Designing a minibinder against YggL

The site on YggL, a 50S ribosome-binding protein from Hymenobacter, poses a problem of mixed chemistry. Nonpolar side chains lie among charged ones, so a binder must shield oily surface from water without stranding polar groups. Every structure here is computed, and each reported effect rests on a model's assessment of the interface, not on measurement.

Target sequence: MKKRLRKKLRLREFKTRQWWMNCKFHPGLTEGRADEVKEIFSAFANAQGLFVFRAGSAEGYAFILDGSQHYKTPTEEQRLILTSFLQSLPEVASIEDKGLGYL

Starting binder, 85 residues: EKKEFEIEFEFKFKDGKIYRLIIVIKDGNFEFKEIDENLRPLKKLIEKIIKKVLSKIKTIPPENLDEVLGILKFYIKEIIEEAEQ

Predicted complex (target, then binder):
């Protein structure tokens, strides 16, 4: 397969990696407050140039963070800034950094 | 209520187009909480993919919510990209 076709189809060396990260909230957190925390984190990630996909509830959220361009992987600096920010939030009980992955 | 969770997608493309979609999953069923007007022609295809993914999950909510998020993100993005060509 030609290099240009692989780039167009995002295969092999042109497939960007996304950052996979989950958090859990402290027990008893309201759905409304969990939603606020999710939005605060997502807005901060957007300010760092990352798109955010998310799924969860008042118990916690799973996040996939994607570079602002199709061929960009989130940098180590971006990941450290965002991890530190999320850990700083009083509602967050724990974080699971699942690393970089494809999908 | 307690077995209810929300999956939110926001696909941003280089040309500045944004496609937003929110689904709520409860007891193995889903409904759209929000679907971007630009996704309306693709709604049935998106429904088919969501149903197929959910049919393969034995536990609701799934133990690996991030896996469901990732799989749906991948296939829904593929549907949008193919329609844009």
């Amino acid at each position: 397969m030609k290099k240009r076709l692989r780039k167009k189809l995002r295969l092999r060396e042109f497939k960007t990696r996304q950052w996979w990260m989950n958090c859990k909230f402290h027990p008893g957190l309201t759905e409304g407050r969990a939603d606020e925390v999710k939005e605060i984190f997502s807005a901060f990630a957007n300010a760092q140039g990352l798109f955010v996909f998310r799924a969860g509830s008042a118990e916690g959220y799973a996040f996939i963070l994607d570079g602002s361009q199709h061929y960009k992987t989130p940098t180590e600096e971006q990941r450290l800034i965002l991890t530190s920010f999320l850990q700083s939030l009083p509602e967050v009980a724990s974080i699971e950094d699942k690393g970089l992955g494809y999908l | 209520e307690k077995k209810e969770f929300e999956i939110e997608f926001e696909f941003k493309f280089k040309d500045g187009k944004i496609y937003r979609l929110i689904i709520v999953i409860k007891d193995g069923n889903f409904e759209f909480k929000e679907i971007d007007e630009n996704l309306r022609p693709l709604k049935k295809l998106i429904e088919k993919i969501i149903k197929k993914v959910l049919s393969k999950i034995k536990t609701i909510p799934p133990e690996n919510l991030d896996e469901v998020l990732g799989i749906l993100k991948f296939y829904i993005k593929e549907i949008i990209e193919e329609a844009e060509q």

Each mutant is compared with the parent sequence, the best design up to that point. Mutations are always in the binder, and target residues are marked as such.

1. What does Asp66→Gln do in the binder's second helix? Result: predicted binding is reduced. Asp66 lies against target Trp20 and forms a salt bridge with target Lys98. Neutral glutamine cannot keep that charge pairing and may offer little in exchange, though the mutant's placement is too uncertain to tell.

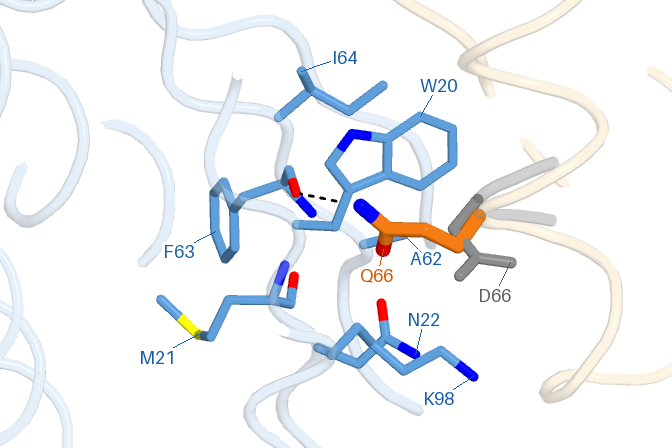
Asp66→Gln near target Trp20 and Lys98, with the old side chain gray, the new one orange and target residues blue. The close-ups each come from a single predicted structure, whose polar contacts are dashed; the text follows the consensus of the predictions, so the two can differ.

2. How does Lys73→Trp fare, further along that helix? Result: it is predicted to be very harmful. Lys73 rests on target Phe53 and Ile64 while pairing with target Asp66. A rigid, uncharged indole probably cannot do both jobs, and the model finds no reliable binding arrangement.

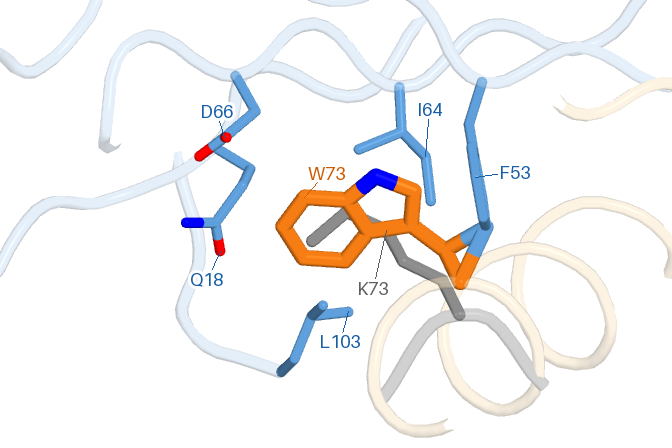
Lys73→Trp beside target Phe53, Ile64 and Asp66.

3. What follows from Leu65→Tyr, early in the same helix? Result: the mutant ranks far worse. Leu65 touches target Ala55, whereas the tyrosine mutant cannot be placed with confidence. The larger ring may be hard to accommodate among these particular neighbours.

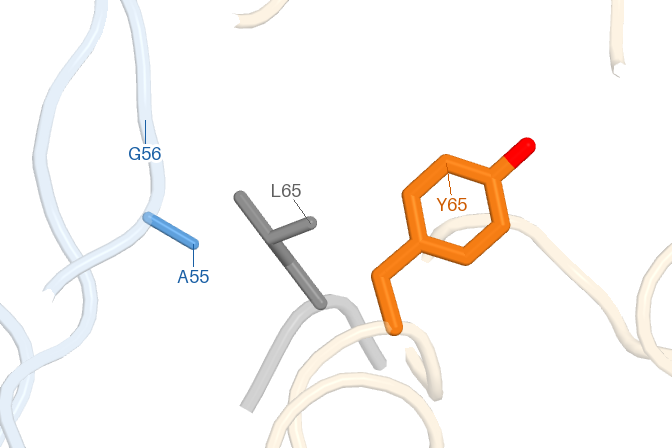
Leu65→Tyr, overlaid on the parent pose, near target Ala55 and Gly56.

4. And what of Leu65→His? Result: predicted binding is sharply reduced. Again the docking is uncertain. In this parent, leucine's nonpolar contact with target Ala55 seems hard to replace with a ring bearing polar atoms.

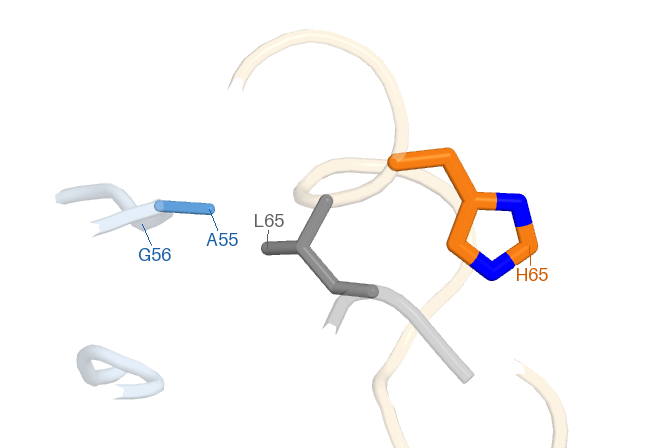
Leu65→His near target Ala55 and Gly56.

5. What is the effect of Phe13→Met in the first strand? Result: it is predicted to be harmful. Neither side chain holds a steady contact with the target, and binder Arg20 even gains a salt bridge to target Glu39. The contacts do not explain the decline.

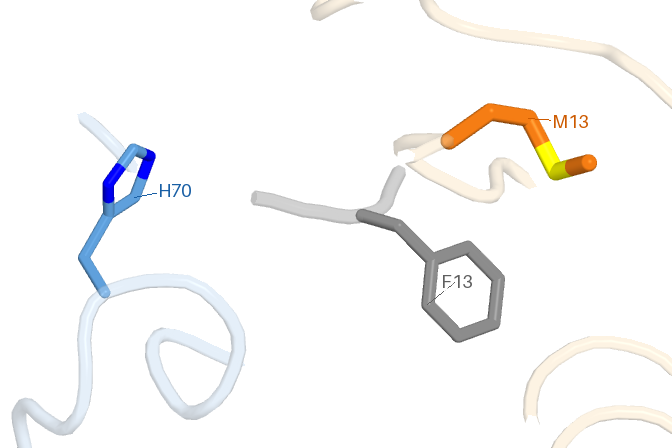
Phe13→Met with target His70.

6. How does Phe5→Val, at the other end of that strand, compare? Result: predicted binding is essentially unchanged. Phenylalanine only grazes target Gly56 and Ser57, while valine settles against Gly56 and binder Lys3 pairs with target Glu59. The ring appears dispensable, and the parent stays.

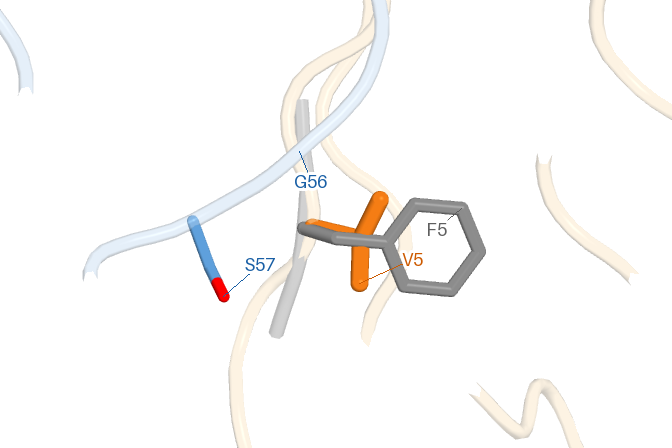
Phe5→Val near target Gly56 and Ser57.

7. What happens when Phe11→His in the first strand accompanies Lys73→Arg? Result: the pair is predicted to be severely damaging. Both original residues lean on target Phe53, and the mutant has no dependable pose. Histidine is more polar than phenylalanine, and arginine keeps lysine's charge but broadens its tip. Either could be responsible.

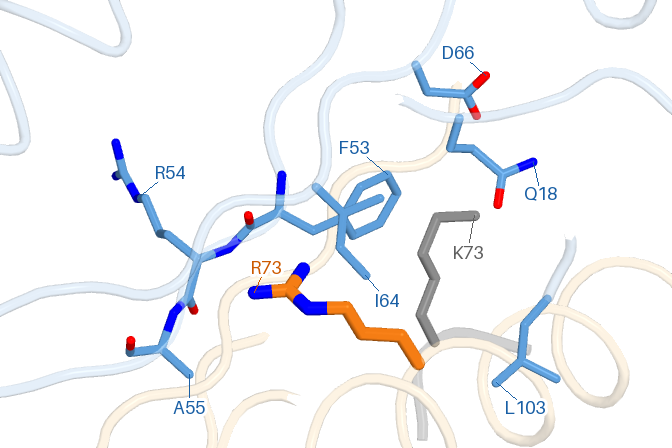
Lys73→Arg, overlaid on the parent pose, near target Phe53, Ile64 and Asp66.

8. What comes of Leu69→Ser in the second helix? Result: this mutant ranks much worse. Leu69 nestles among target Phe53, Arg54, Ala55 and Ile64. Small, polar serine would presumably leave that largely hydrophobic patch unfilled, and no convincing complex emerges.

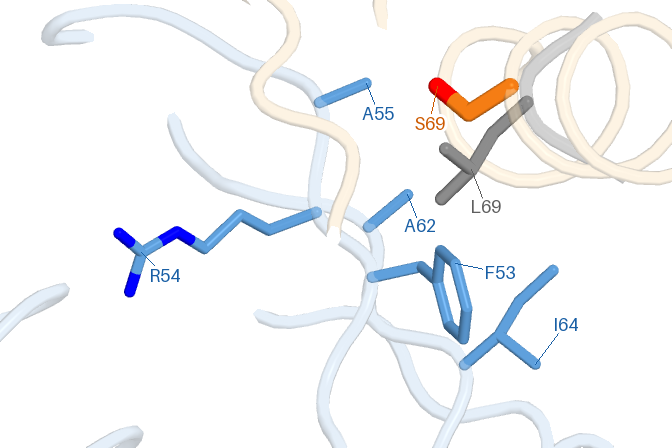
Leu69→Ser, overlaid on the parent pose, among target Phe53, Arg54, Ala55 and Ile64.

9. How do Glu10→Gln in the first strand and Lys56→Glu in the first helix perform? Result: predicted binding is improved, and this becomes the parent sequence. Glu10 merely brushes target Phe53. Gln10 hydrogen-bonds to target Asn46 and lies against target Val52, bonding to its backbone and extending the strand pairing. Binder Ile18 also reaches target Phe51, and binder Lys3 pairs with target Glu59. An amide can both donate and accept hydrogen bonds, which plausibly suits this spot. Position 56 has no steady target contact either way, but neither mutation is tested alone.

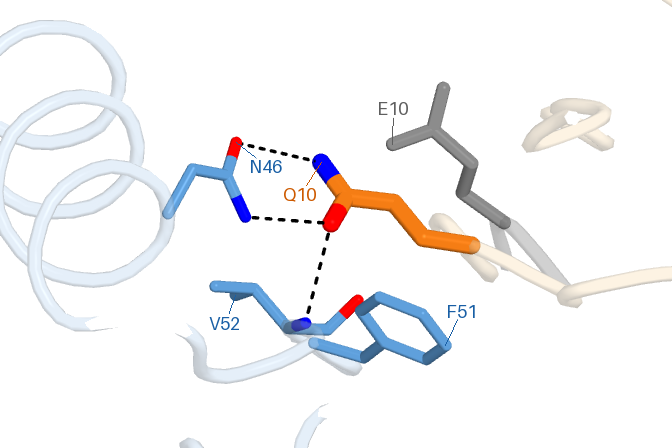
Glu10→Gln with target Asn46, Phe51 and Val52.

10. What about Glu4→Arg, just before the first strand, with Glu67→Asp and Glu82→Asp in the second helix? Result: the trio ranks worse. Arg4 only skims the target, while the shorter aspartates lose a light touch on target Trp20 (position 67) and a salt bridge to target Lys3 (position 82). The binder shifts, gaining salt bridges elsewhere, but its Ile7 leaves target Ala55 and its Leu69 leaves target Phe53. That lost packing may outweigh the new charge pairs.

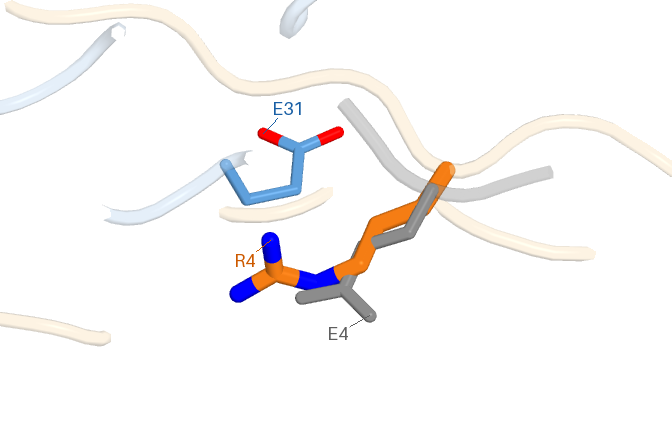
Glu4→Arg near target Glu31.

11. How does the second helix respond to Leu69→Phe with Lys77→Thr? Result: predicted binding falls steeply, with no trustworthy pose. Lys77 has only glancing contact with target Asp66 and His70, so suspicion falls on the closely surrounded position 69. Phenylalanine may be too bulky there, although the pair cannot be separated.

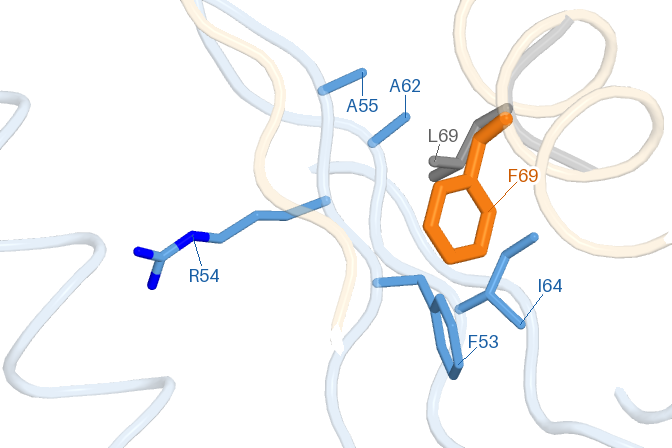
Leu69→Phe, overlaid on the parent pose, among target Phe53, Ala55 and Ile64.

12. What does Gly70→Lys bring to the middle of that helix? Result: it is predicted to be highly damaging. Gly70 sits just within reach of target Trp20, Ile64 and Leu103. A long, charged side chain probably finds little room against these nonpolar groups, and the model no longer docks the binder confidently.

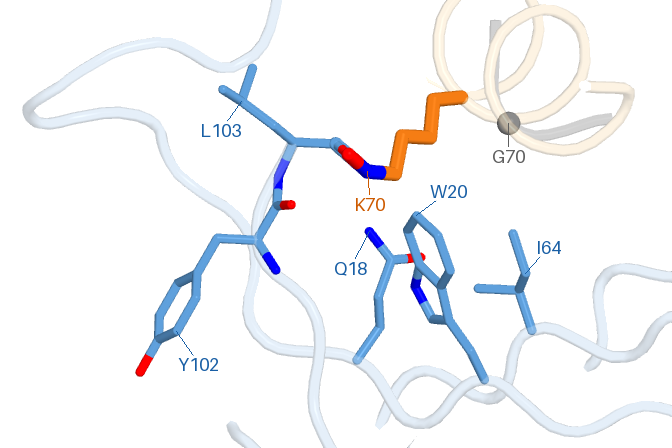
Gly70→Lys near target Trp20, Ile64 and Leu103.

13. What changes with Pro62→Phe at the start of the second helix? Result: it is predicted to be advantageous and is carried forward. Proline makes no lasting target contact. As the binder repositions, phenylalanine lies against target Lys24, Gly60 and Tyr61, likely burying surface that proline could not reach.

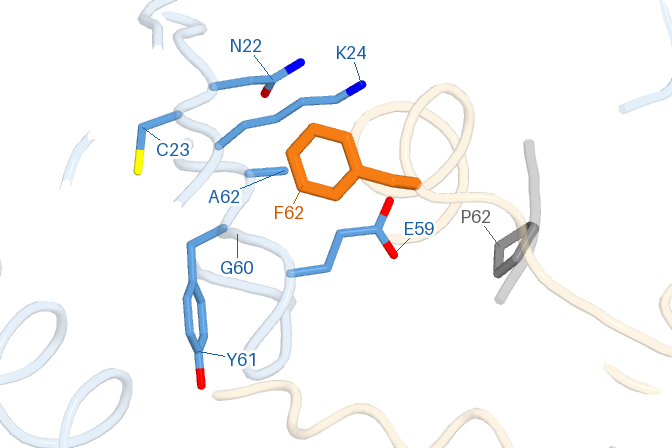
Pro62→Phe near target Lys24, Gly60 and Tyr61, with the earlier binder overlaid on the new pose.

14. How do Asp66→Lys, Glu67→Asp and Ile71→Trp act together in that helix? Result: the mutant ranks far worse. Lys66 gives up the salt bridge to target Lys98, instead touching target Trp20, Ile64 and Leu103 and bonding to the backbone of target Tyr102. Trp71 loses isoleucine's contact with target Leu5, and position 67 stays uninvolved. The pose moves, breaking the backbone bond of binder Gln10 to target Val52 and the packing of binder Phe11 and Phe62 on target Phe53 and Lys24, respectively. Charge reversal near target Lys98 is one possible cause.

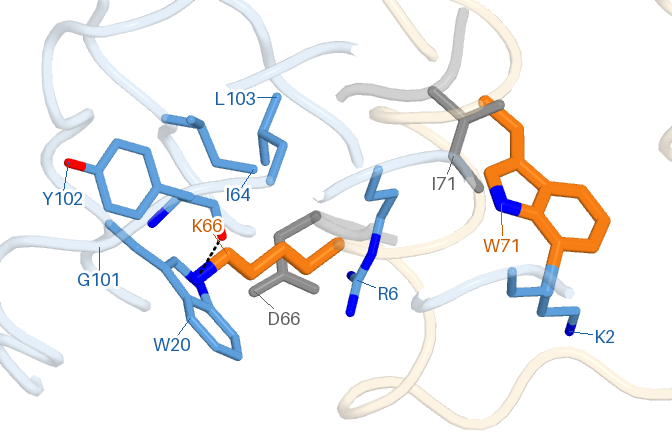
Asp66→Lys and Ile71→Trp with target residues including Trp20, Ile64, Tyr102 and Leu103.

15. What is the outcome of Leu65→Pro, Leu69→Gln and Glu78→Phe, all in the second helix? Result: the set is predicted to be very harmful, and its placement is unreliable. It removes both leucines from target Ala55 and the salt bridge between Glu78 and target Arg12. Proline can distort a helix and glutamine brings polarity to an oily patch, so several causes are plausible.

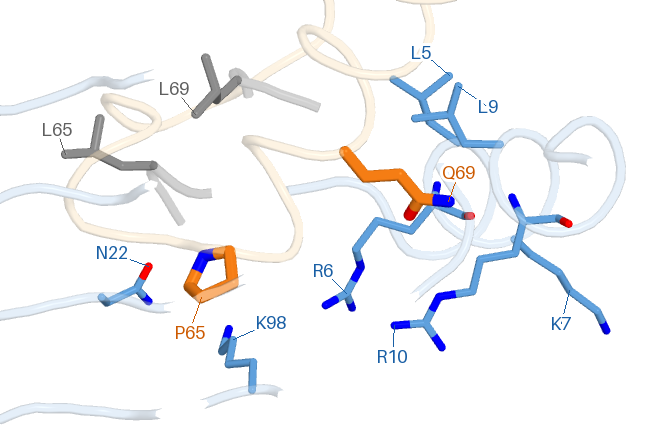
Leu65→Pro and Leu69→Gln, overlaid on the parent pose, with target residues including Asn22 and Lys98.

16. What does Lys12→Pro do, late in the first strand? Result: it is predicted to be helpful and joins the parent sequence. Proline keeps lysine's packing against target Phe51 and Gln69 but loses the hydrogen bond to Gln69. The contacts alone do not account for the gain; a stiffer backbone might.

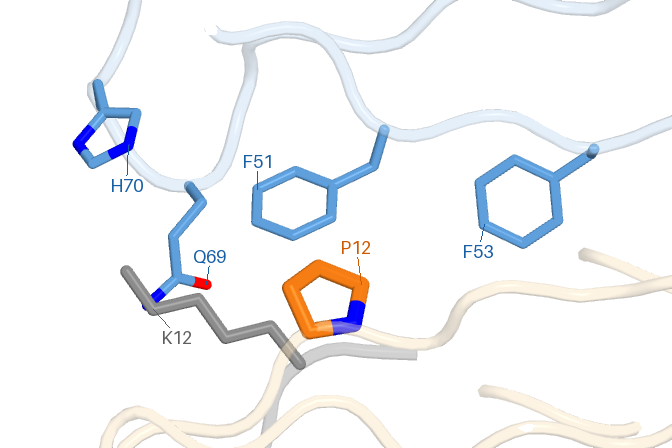
Lys12→Pro beside target Phe51 and Gln69.

17. How does the loop mutation Ile57→Phe combine with Leu65→Tyr and Asp66→Leu? Result: the mutant ranks better, and all three are kept. Leu66 trades the salt bridge for broader packing, retaining target Trp20 and Lys98 and adding target Met21, Ala62 and Ile64. Tyr65 covers target Gly56 as well as Ala55, while position 57 makes no steady target contact. Elsewhere, binder Phe5 reaches target Ala55 and binder Lys73 loses a hydrogen bond to target Gln18. Nonpolar burial may repay the lost charge, something glutamine at 66 would do poorly. Tyr65 was predicted to be very harmful alone in the starting design, so its effect seems to depend on context, and no single mutation can claim this gain.

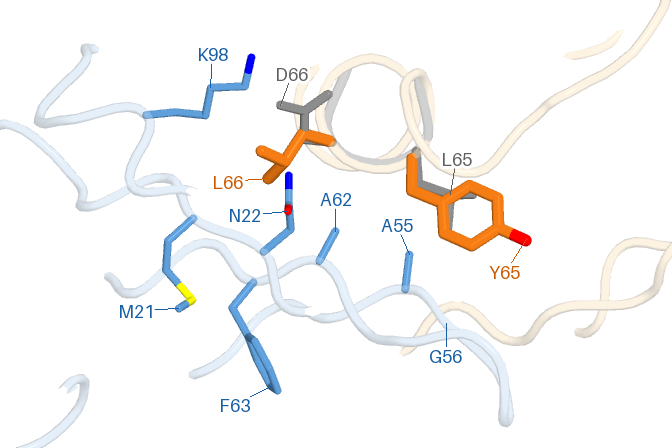
Leu65→Tyr and Asp66→Leu with target Met21, Ala55, Gly56, Ala62 and Lys98.

18. What results from Leu21→Ala in the second strand with Phe74→Lys in the second helix? Result: predicted binding is reduced. Phe74 rests on target Leu103, which lysine scarcely reaches, and binder Ile7 loses target Ala55. Position 21 has no steady target contact, but shrinking it could loosen the binder's own fold.

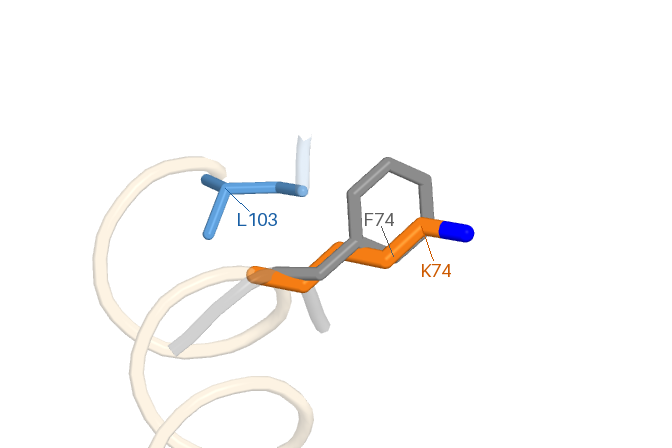
Phe74→Lys near target Leu103.

19. And if Phe74→Lys is paired with nearby Ile71→Leu? Result: the pair is predicted to be tolerated, ranking about level with the parent, which is retained. Lys74 again only grazes target Leu103, but Leu71 now packs there, whereas Ile71 has no steady target contact in this parent. Either leucine compensates, or the previous decline owes more to Leu21→Ala.

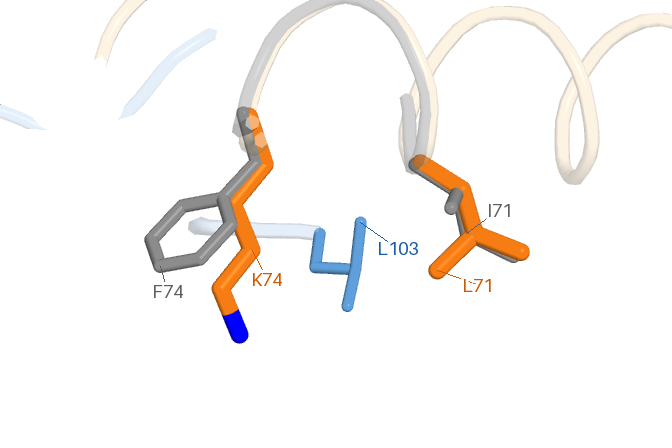
Ile71→Leu and Phe74→Lys near target Leu103.

The best design overall is mutant 17, which ranks far better than the start and has a confidently predicted interface. It carries Glu10→Gln, Lys12→Pro, Lys56→Glu, Ile57→Phe, Pro62→Phe, Leu65→Tyr and Asp66→Leu.

Final binder: EKKEFEIEFQFPFKDGKIYRLIIVIKDGNFEFKEIDENLRPLKKLIEKIIKKVLSEFKTIPFENYLEVLGILKFYIKEIIEEAEQ

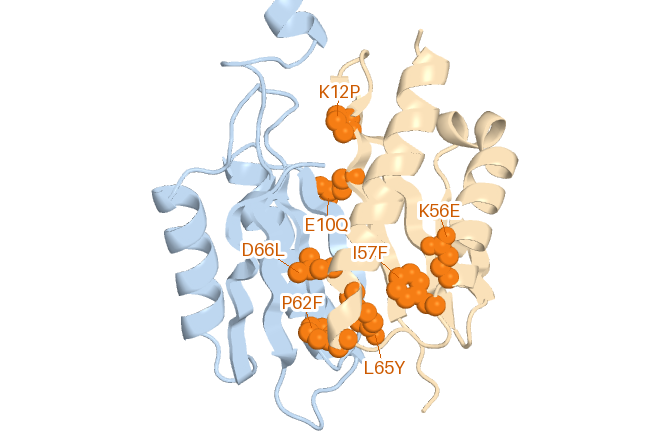
The final complex, with the target pale blue, the binder pale orange and side chains that differ from the start as orange spheres.

What does this target want? The predictions favor a binder strand whose Glu6, Glu8 and Gln10 pair with the backbone of target Gly56, Arg54 and Val52. The glutamates also form salt bridges with target Lys38 and Arg54, and the neutral amide at 10 reaches target Asn46. Binder Phe9 and Phe11 cover target Phe53, and proline suits position 12.

Along the helix, the predictions favor an aromatic ring at 62, leucine at 69, glycine at 70, and lysine at 73 to span target Phe53, Ile64 and Asp66. Leucine at 66 and tyrosine at 65 are favored as part of a combination. The predictions argue against polar or bulky replacements at 69, lysine at 70, tryptophan at 73, glutamine or lysine at 66, and a polar ring at 65 introduced on its own, though some of these appear only alongside other mutations.